Designing a minibinder against the GTP-binding protein Era

The target is the GTP-binding protein Era from Salipiger, and the sequence shown may be a single domain of it.

Target sequence: MTMALATMAGAETLYVPTIHALQGDGSYRDSPLKGSEQGVSLGECQSQAKRWKAKNAQAIALAQESLGGARRDAAIEVSCEKL

Starting binder, a minibinder of 68 residues: SPQAEQEAANAREDRRIMRAIGRIIRRLKALRRAYAAAGGKSPVLRAKIKRQANKFINFMFDNNLHVQ

Here is the predicted structure of the unmutated complex.
């Protein structure tokens, strides 16, 4: 990603917004958010993660509630993973 | 035109995905209602809810590239 690399002249670390989906065996499947696989600034990553979670908030809440209520591991999570 | 054909194909795929999500959610909600109606104690219904919730999670995951 040429533009992001040119921005690195400012010492910017790149991050990938990454979706984590809880599986039946307790492990997670992980996938980058579409369109940002090559990395973006931390601020942009946090913004994209926030937008994705807001867009899907009702679906995420339903998944979480349906897994059994007492707590614990998030059904869906989005993190910013350092390149 | 090729552009119009691609846009139409994308729209059909989006509708297909949204219908599939809708069916998964409706069944999950129906199972949750049945579970509550059975007093919140049915192991069979609890297992079905968990399976449907996992299906929903994986569908969301597999399609994040298309619904965002």
């Amino acid at each position: 990603m040429t533009m992001a690399l040119a921005t690195m002249a400012g010492a910017e670390t790149l991050y990938v917004p990454t979706i984590h989906a809880l599986q039946g065996d307790g492990s997670y499947r992980d996938s980058p958010l579409k369109g940002s696989e090559q990395g973006v600034s931390l601020g942009e990553c946090q913004s994209q993660a926030k937008r994705w979670k807001a867009k899907n908030a009702q679906a995420i809440a339903l998944a979480q509630e349906s897994l059994g209520g007492a707590r614990r591991d998030a059904a869906i999570e989005v993190s910013c993973e350092k390149l | 035109s090729p552009q119009a054909e691609q846009e139409a194909a994308n729209a059909r795929e989006d509708r297909r995905i949204m219908r599939a999500i809708g069916r998964i959610i409706r069944r999950l909600k129906a199972l949750r209602r049945a579970y509550a109606a059975a007093g919140g104690k049915s192991p069979v219904l609890r297992a079905k809810i968990k399976r449907q919730a996992n299906k929903f999670i994986n569908f969301m995951f597999d399609n994040n590239l298309h619904v965002q």

The site on the target has a helical face that includes W52, K55, A59, L62, E65, S66 and L67. Beside it lie strand residues such as I19, A21, Q23, R29 and S31, and a loop carrying L33 and K34. The binder meets this surface with two helices and a C-terminal loop.

None of these binders has been made or assayed, so all structures and outcomes are computed predictions. Each mutant is built on the best design so far, called the incumbent, and compared with it.

1. Q: What does N64G, in the binder's C-terminal loop, do to predicted binding?
A: Predicted binding is essentially unchanged. Binder N64 only grazes target I19, S31, P32, L33, K34 and W52, and glycine keeps just a faint contact with W52. The asparagine side chain seems to contribute little, so there is little to lose by removing it. The starting design remains the incumbent.

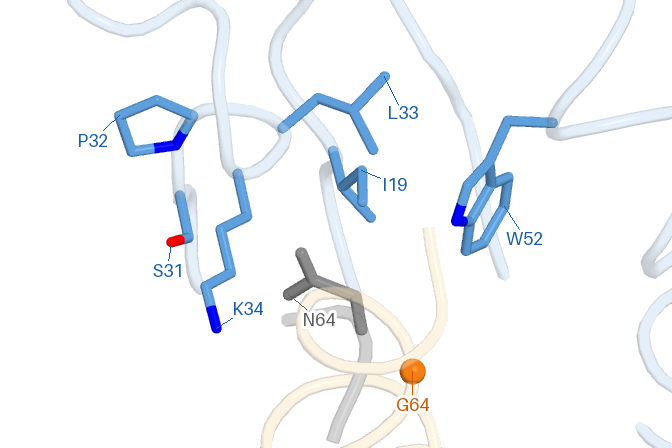
N64G is shown with the old side chain in gray, the new residue in orange, and target I19, S31, P32, L33, K34 and W52 in blue. Throughout, dashed lines are the polar contacts of just the one model drawn; only those that persist from model to model count as bonds in the text.

2. Q: How does L28Q, in the binder's first helix, fare?
A: Predicted affinity decreases. Binder L28 rests against target L62 and S66, whereas the mutant cannot be placed reliably on the target, leaving its contacts unknown. A polar amide is probably a poor substitute for a hydrocarbon side chain facing another leucine. L28 stays.

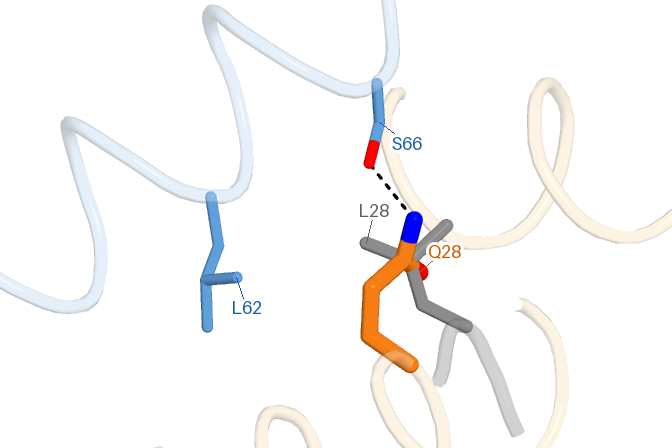
The binder's L28Q replacement appears beside target L62 and S66.

3. Q: What follows from combining A53H, in the second helix, with L65Q in the loop?
A: The pair is computed to be unfavorable. Binder A53 sits against target S66, while binder L65 has no consistent partner on the target. The mutant gives no trustworthy bound arrangement. Histidine may be too bulky for a spot occupied by a methyl group, but the loop replacement could also be responsible. Neither is kept.

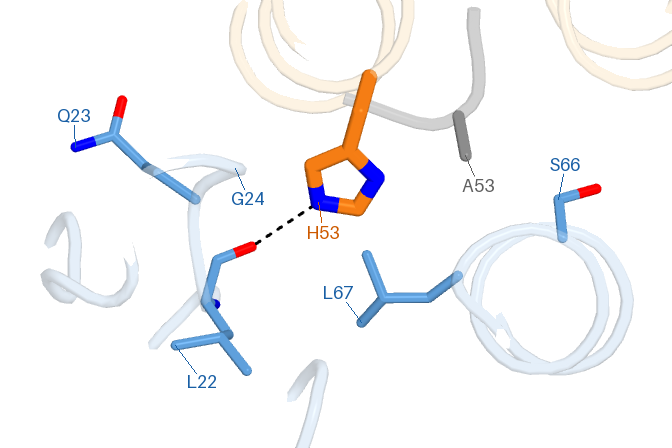
A53H is drawn with target L22, Q23, G24, S66 and L67.

4. Q: What happens when the binder's tail takes V67R and Q68E?
A: Predicted affinity stays about level. In the incumbent, both residues hydrogen-bond through their backbones to target K55. The new R67 lies near the similarly charged target K34, and E68 only brushes K55. Binder R46 also loses its hydrogen bonds to the backbone of target S66 and L67. These changes look costly, so the contacts do not explain the even result. The incumbent stands.

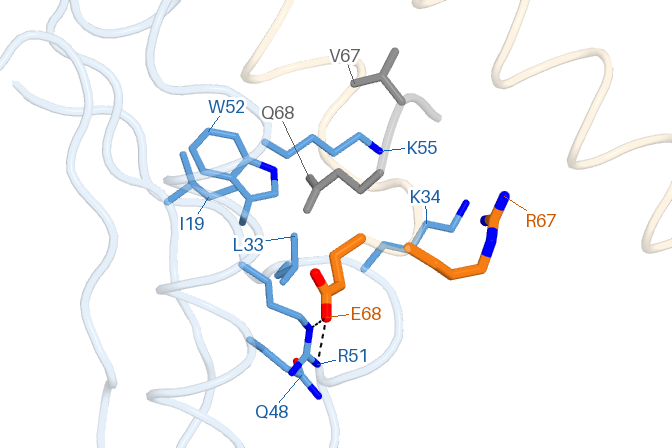
V67R and Q68E are shown among target I19, L33, K34, Q48, R51, W52 and K55.

5. Q: What is the effect of F61K, in the second helix?
A: Predicted binding is much weaker. Binder F61 covers the target's strand residues I19, A21, R29, D30 and S31, and with lysine no dependable complex emerges. A likely reason is that lysine brings a positive charge next to target R29 and onto a partly nonpolar patch. The replacement is dropped.

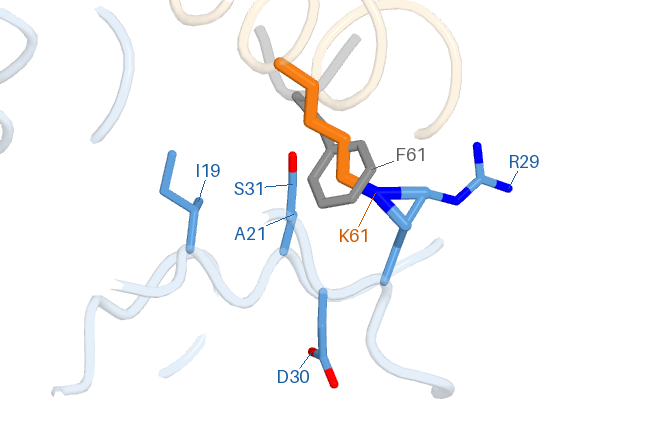
F61K appears against target I19, A21, R29, D30 and S31.

6. Q: How does a mutant with K29Q in the first helix and N64P in the loop compare?
A: Predicted affinity increases. Binder Q29 leans on target L62 as the lysine did, and P64 settles against target K34, where asparagine made only glancing contact. The whole binder shifts. Its E13 gains a salt bridge with target K34, and its M18 and I25 meet target K55 and A59, respectively. Meanwhile binder R46 loses its bonds to the target backbone, and binder I57 leaves target A21. Proline may stiffen the loop, but neither replacement can be credited alone. Both enter the new incumbent.

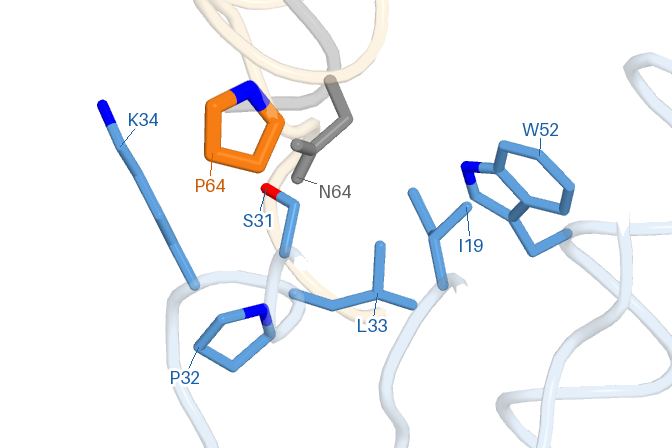
N64P is pictured with target I19, S31, P32, L33, K34 and W52.

7. Q: What does I21M do in the first helix?
A: It is computed to be strongly unfavorable. Either side chain makes only slight contact with target N56. Elsewhere, binder M60 gains target I76, while binder M18, F56 and L65 lose their packing with target K55, I60 and W52, respectively. The local contact does not explain so large a drop, which may be indirect. The incumbent is unchanged.

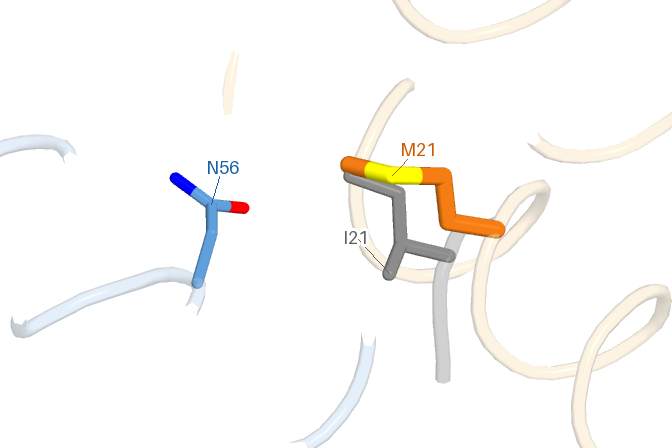
I21M is shown near target N56.

8. Q: What if I21M comes together with N54F, in the second helix?
A: Predicted binding is stronger. Binder N54 hardly reaches target L67, but phenylalanine lies across target L22, Q23, G24 and L67. Binder M21 merely skims target N56 and A59. Among other adjustments, binder D14 gains a salt bridge with target K55, binder I25 and F56 gain target L62, and binder R32 loses its hydrogen bond to target S66. Since I21M alone is unfavorable on the same incumbent, the credit goes to N54F, whose ring plausibly buries surface that asparagine leaves open. Both replacements are carried forward.

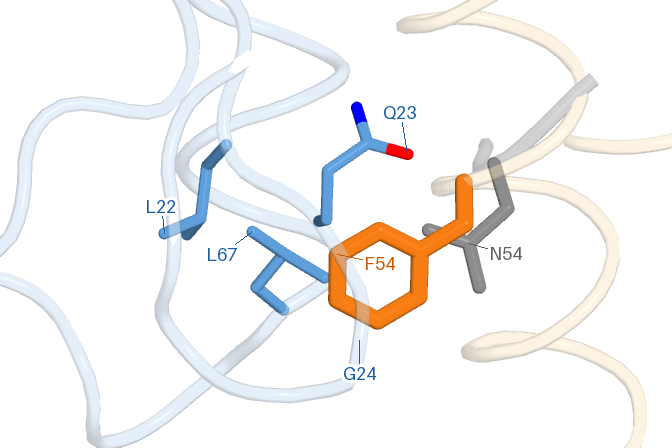
N54F is drawn beside target L22, Q23, G24 and L67.

9. Q: How do L28M and R32M, one turn apart in the first helix, affect the design?
A: Predicted affinity decreases sharply. Binder M28 retains leucine's contacts with target L62 and S66. Binder R32 lies against target L62 and forms a salt bridge with E65, whereas methionine touches E65 and S66 with no charge to offer. Binder A53 gains contact with target S66. The missing salt bridge is a reasonable suspect, although the two replacements are not separated here. Both are discarded.

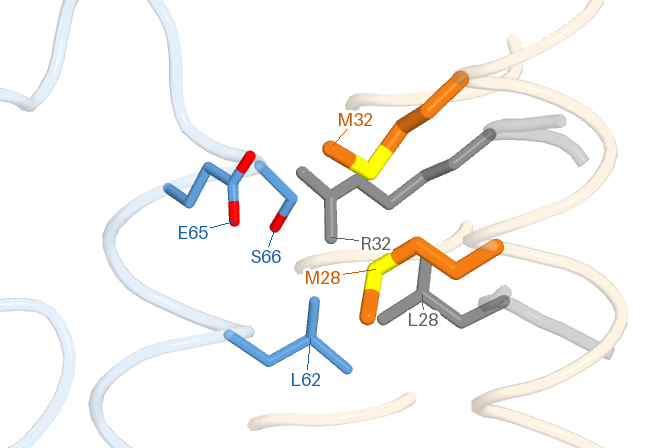
L28M and R32M appear with target L62, E65 and S66.

10. Q: What is the outcome of F61Q, facing the target's strands?
A: This replacement is computed to be favorable. Glutamine preserves the ring's packing with target I19, A21, R29 and S31, and adds hydrogen bonds to the backbone of I19 and R29 and the side chains of R29 and S31. Binder M60 gains target W52 and N56, and binder P64 gains target L33, although binder D14 loses its salt bridge and F56 parts from target L62 and A63. The patch appears to accept an aromatic ring but prefer a neutral amide, which can donate and accept hydrogen bonds without lysine's charge. This mutant becomes the incumbent.

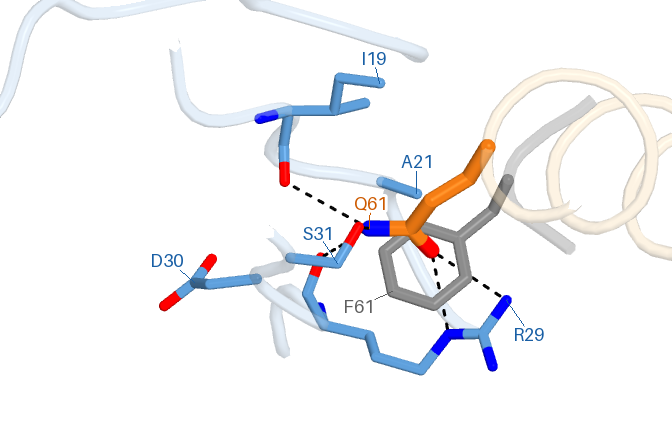
F61Q is shown with target I19, A21, R29, D30 and S31.

11. Q: How does the first helix respond to D14P?
A: Predicted binding becomes far weaker. Binder D14 lightly contacts target K55, and proline has no steady partner. Binder M60 loses target W52 and N56, and binder P64 loses target K34, despite some new packing by binder F56 and N58. Proline lacks the backbone NH that a helix uses for hydrogen bonding, so it may distort this one. Removing a negative charge near target K55 could also matter. D14 is retained.

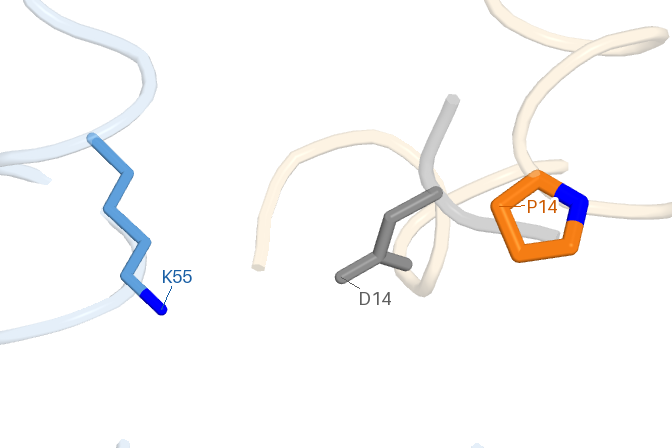
D14P is pictured near target K55.

12. Q: What does P64Q do in the loop?
A: There is no appreciable change in predicted affinity. Proline rests on target L33, K34 and W52. Glutamine rests on target I19, L33 and K34 and hydrogen-bonds to the backbone of P32 and K34, while binder D14 regains its salt bridge with target K55. The new bonds may only repay the cost of ordering a flexible side chain and displacing its water. The incumbent keeps P64.

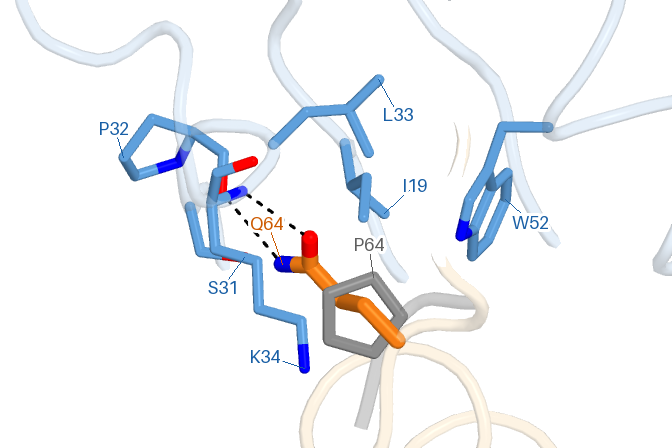
P64Q appears among target I19, S31, P32, L33, K34 and W52.

13. Q: What results from D14Q in the first helix plus K50A in the second?
A: The combination is computed to be highly unfavorable. Binder Q14 loses aspartate's light contact with target K55. Binder K50 lies against target L67, which the short alanine scarcely reaches. Binder M60 and P64 also lose target W52, while binder F56 regains target L62 and A63. Lost charge attraction, lost packing or both could account for the drop. Neither replacement is adopted.

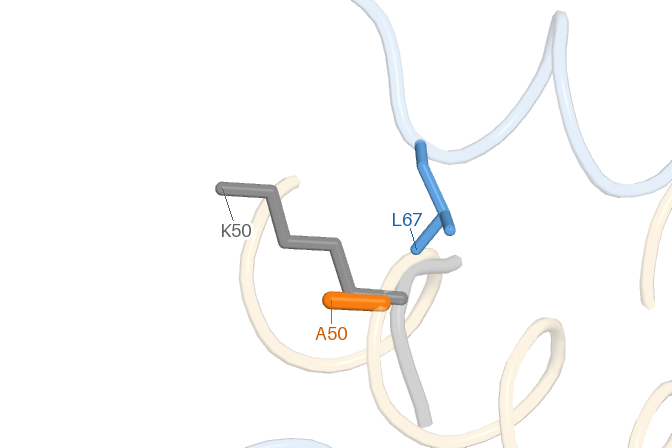
K50A is drawn next to target L67.

14. Q: How does the binder fare with N58D in the second helix and H66D in the loop?
A: Predicted binding is about the same. Binder N58 hydrogen-bonds to target Q23 and R29, and aspartate keeps the Q23 bond while forming a salt bridge with R29. Binder position 66 bonds to target K55 through its backbone with either side chain. Binder D14 also pairs with target K55, and binder V67 gains target L33. The aspartates seem mostly to substitute for interactions already present, and the incumbent holds.

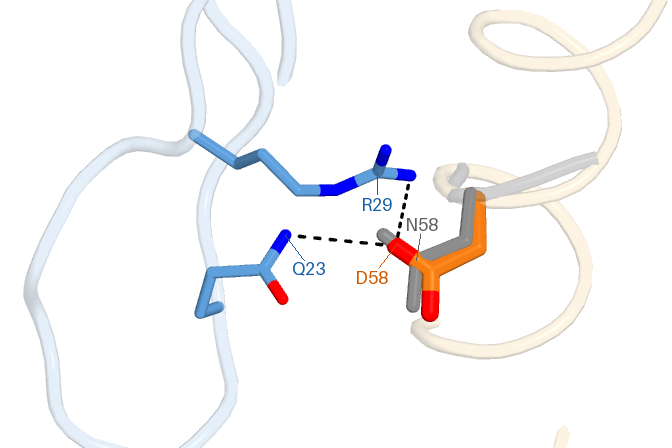
N58D is shown beside target Q23 and R29.

15. Q: What is the effect of A37R, in the first helix, together with Q61F?
A: Predicted affinity decreases. Binder position 37 has no lasting target contact as either residue. Phenylalanine at 61 again covers the target's strands but gives up glutamine's hydrogen bonds, and binder M60 loses target W52, N56 and I60. Renewed contacts from binder D14 and F56 apparently do not compensate. This agrees with mutant 10, though a contribution from A37R cannot be excluded. A37 and Q61 stay.

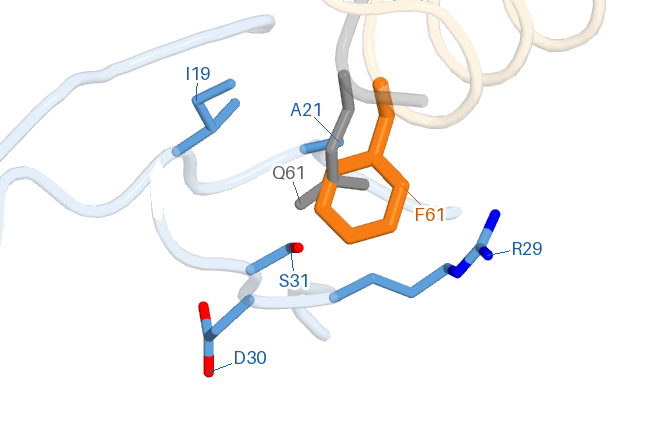
Q61F is pictured against target I19, A21, R29, D30 and S31.

16. Q: What does F56L, in the second helix, do?
A: Predicted binding is stronger with leucine. Both side chains sit against target A59, and no other contact changes, so the contacts leave the gain unexplained. The smaller hydrophobic residue may simply fit more comfortably against the target's helix. F56L joins the incumbent.

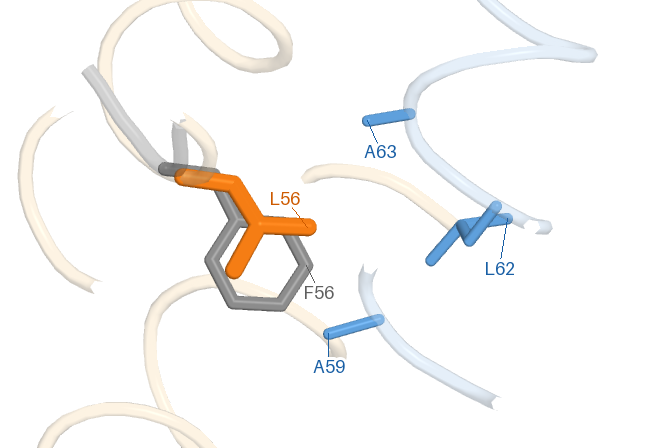
F56L appears with target A59, L62 and A63.

17. Q: How does M60L, one turn farther along that helix, compare?
A: The replacement is computed to be roughly neutral. Binder M60 nestles among target W52, N56, A59, I60 and I76, and leucine reaches all of these except I60. This largely nonpolar patch seems to accept either aliphatic side chain. M60 remains.

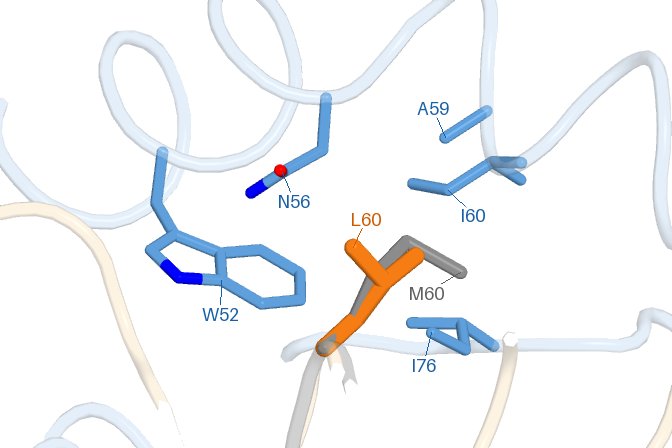
M60L is drawn among target W52, N56, A59, I60 and I76.

The best design overall is mutant 16, whose predicted binding is far stronger than that of the start and whose interface is modelled with confidence. It carries I21M, K29Q, N54F, F56L, F61Q and N64P.

Final sequence: SPQAEQEAANAREDRRIMRAMGRIIRRLQALRRAYAAAGGKSPVLRAKIKRQAFKLINFMQDNPLHVQ

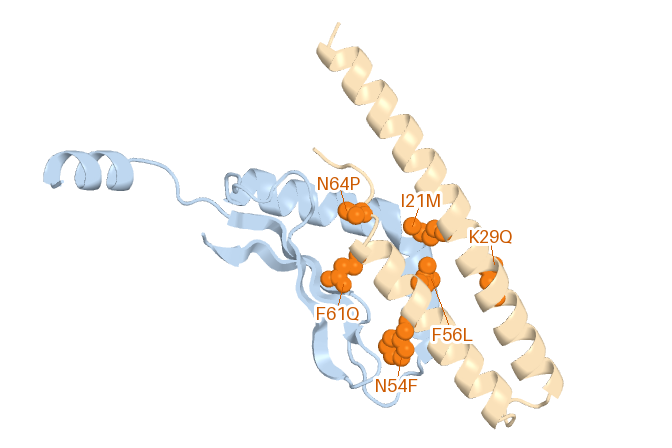
The whole final complex is shown with the target in pale blue, the binder in pale orange, and the side chains that differ from the start as orange spheres.

The predictions favor a binder whose second helix carries much of the interface. They prefer an aromatic ring at binder position 54 over target L22, Q23, G24 and L67, leucine rather than phenylalanine at 56 against target A59, and a neutral amide at 61 to hydrogen-bond with target I19, R29 and S31. Methionine or leucine suits binder position 60 near target W52, and asparagine or aspartate appears to suit 58 near target R29. Loop position 64 tolerates varied side chains.

On the first helix, the predictions favor leucine at 28 against target L62. Paired replacements suggest, less firmly, keeping binder R32 opposite target E65, a long side chain at 50 against target L67, and a small one at 53. The binder choices computed to be unfavorable on their own, and so best avoided, are glutamine at 28, lysine at 61, proline at 14, and methionine at 21 without phenylalanine at 54.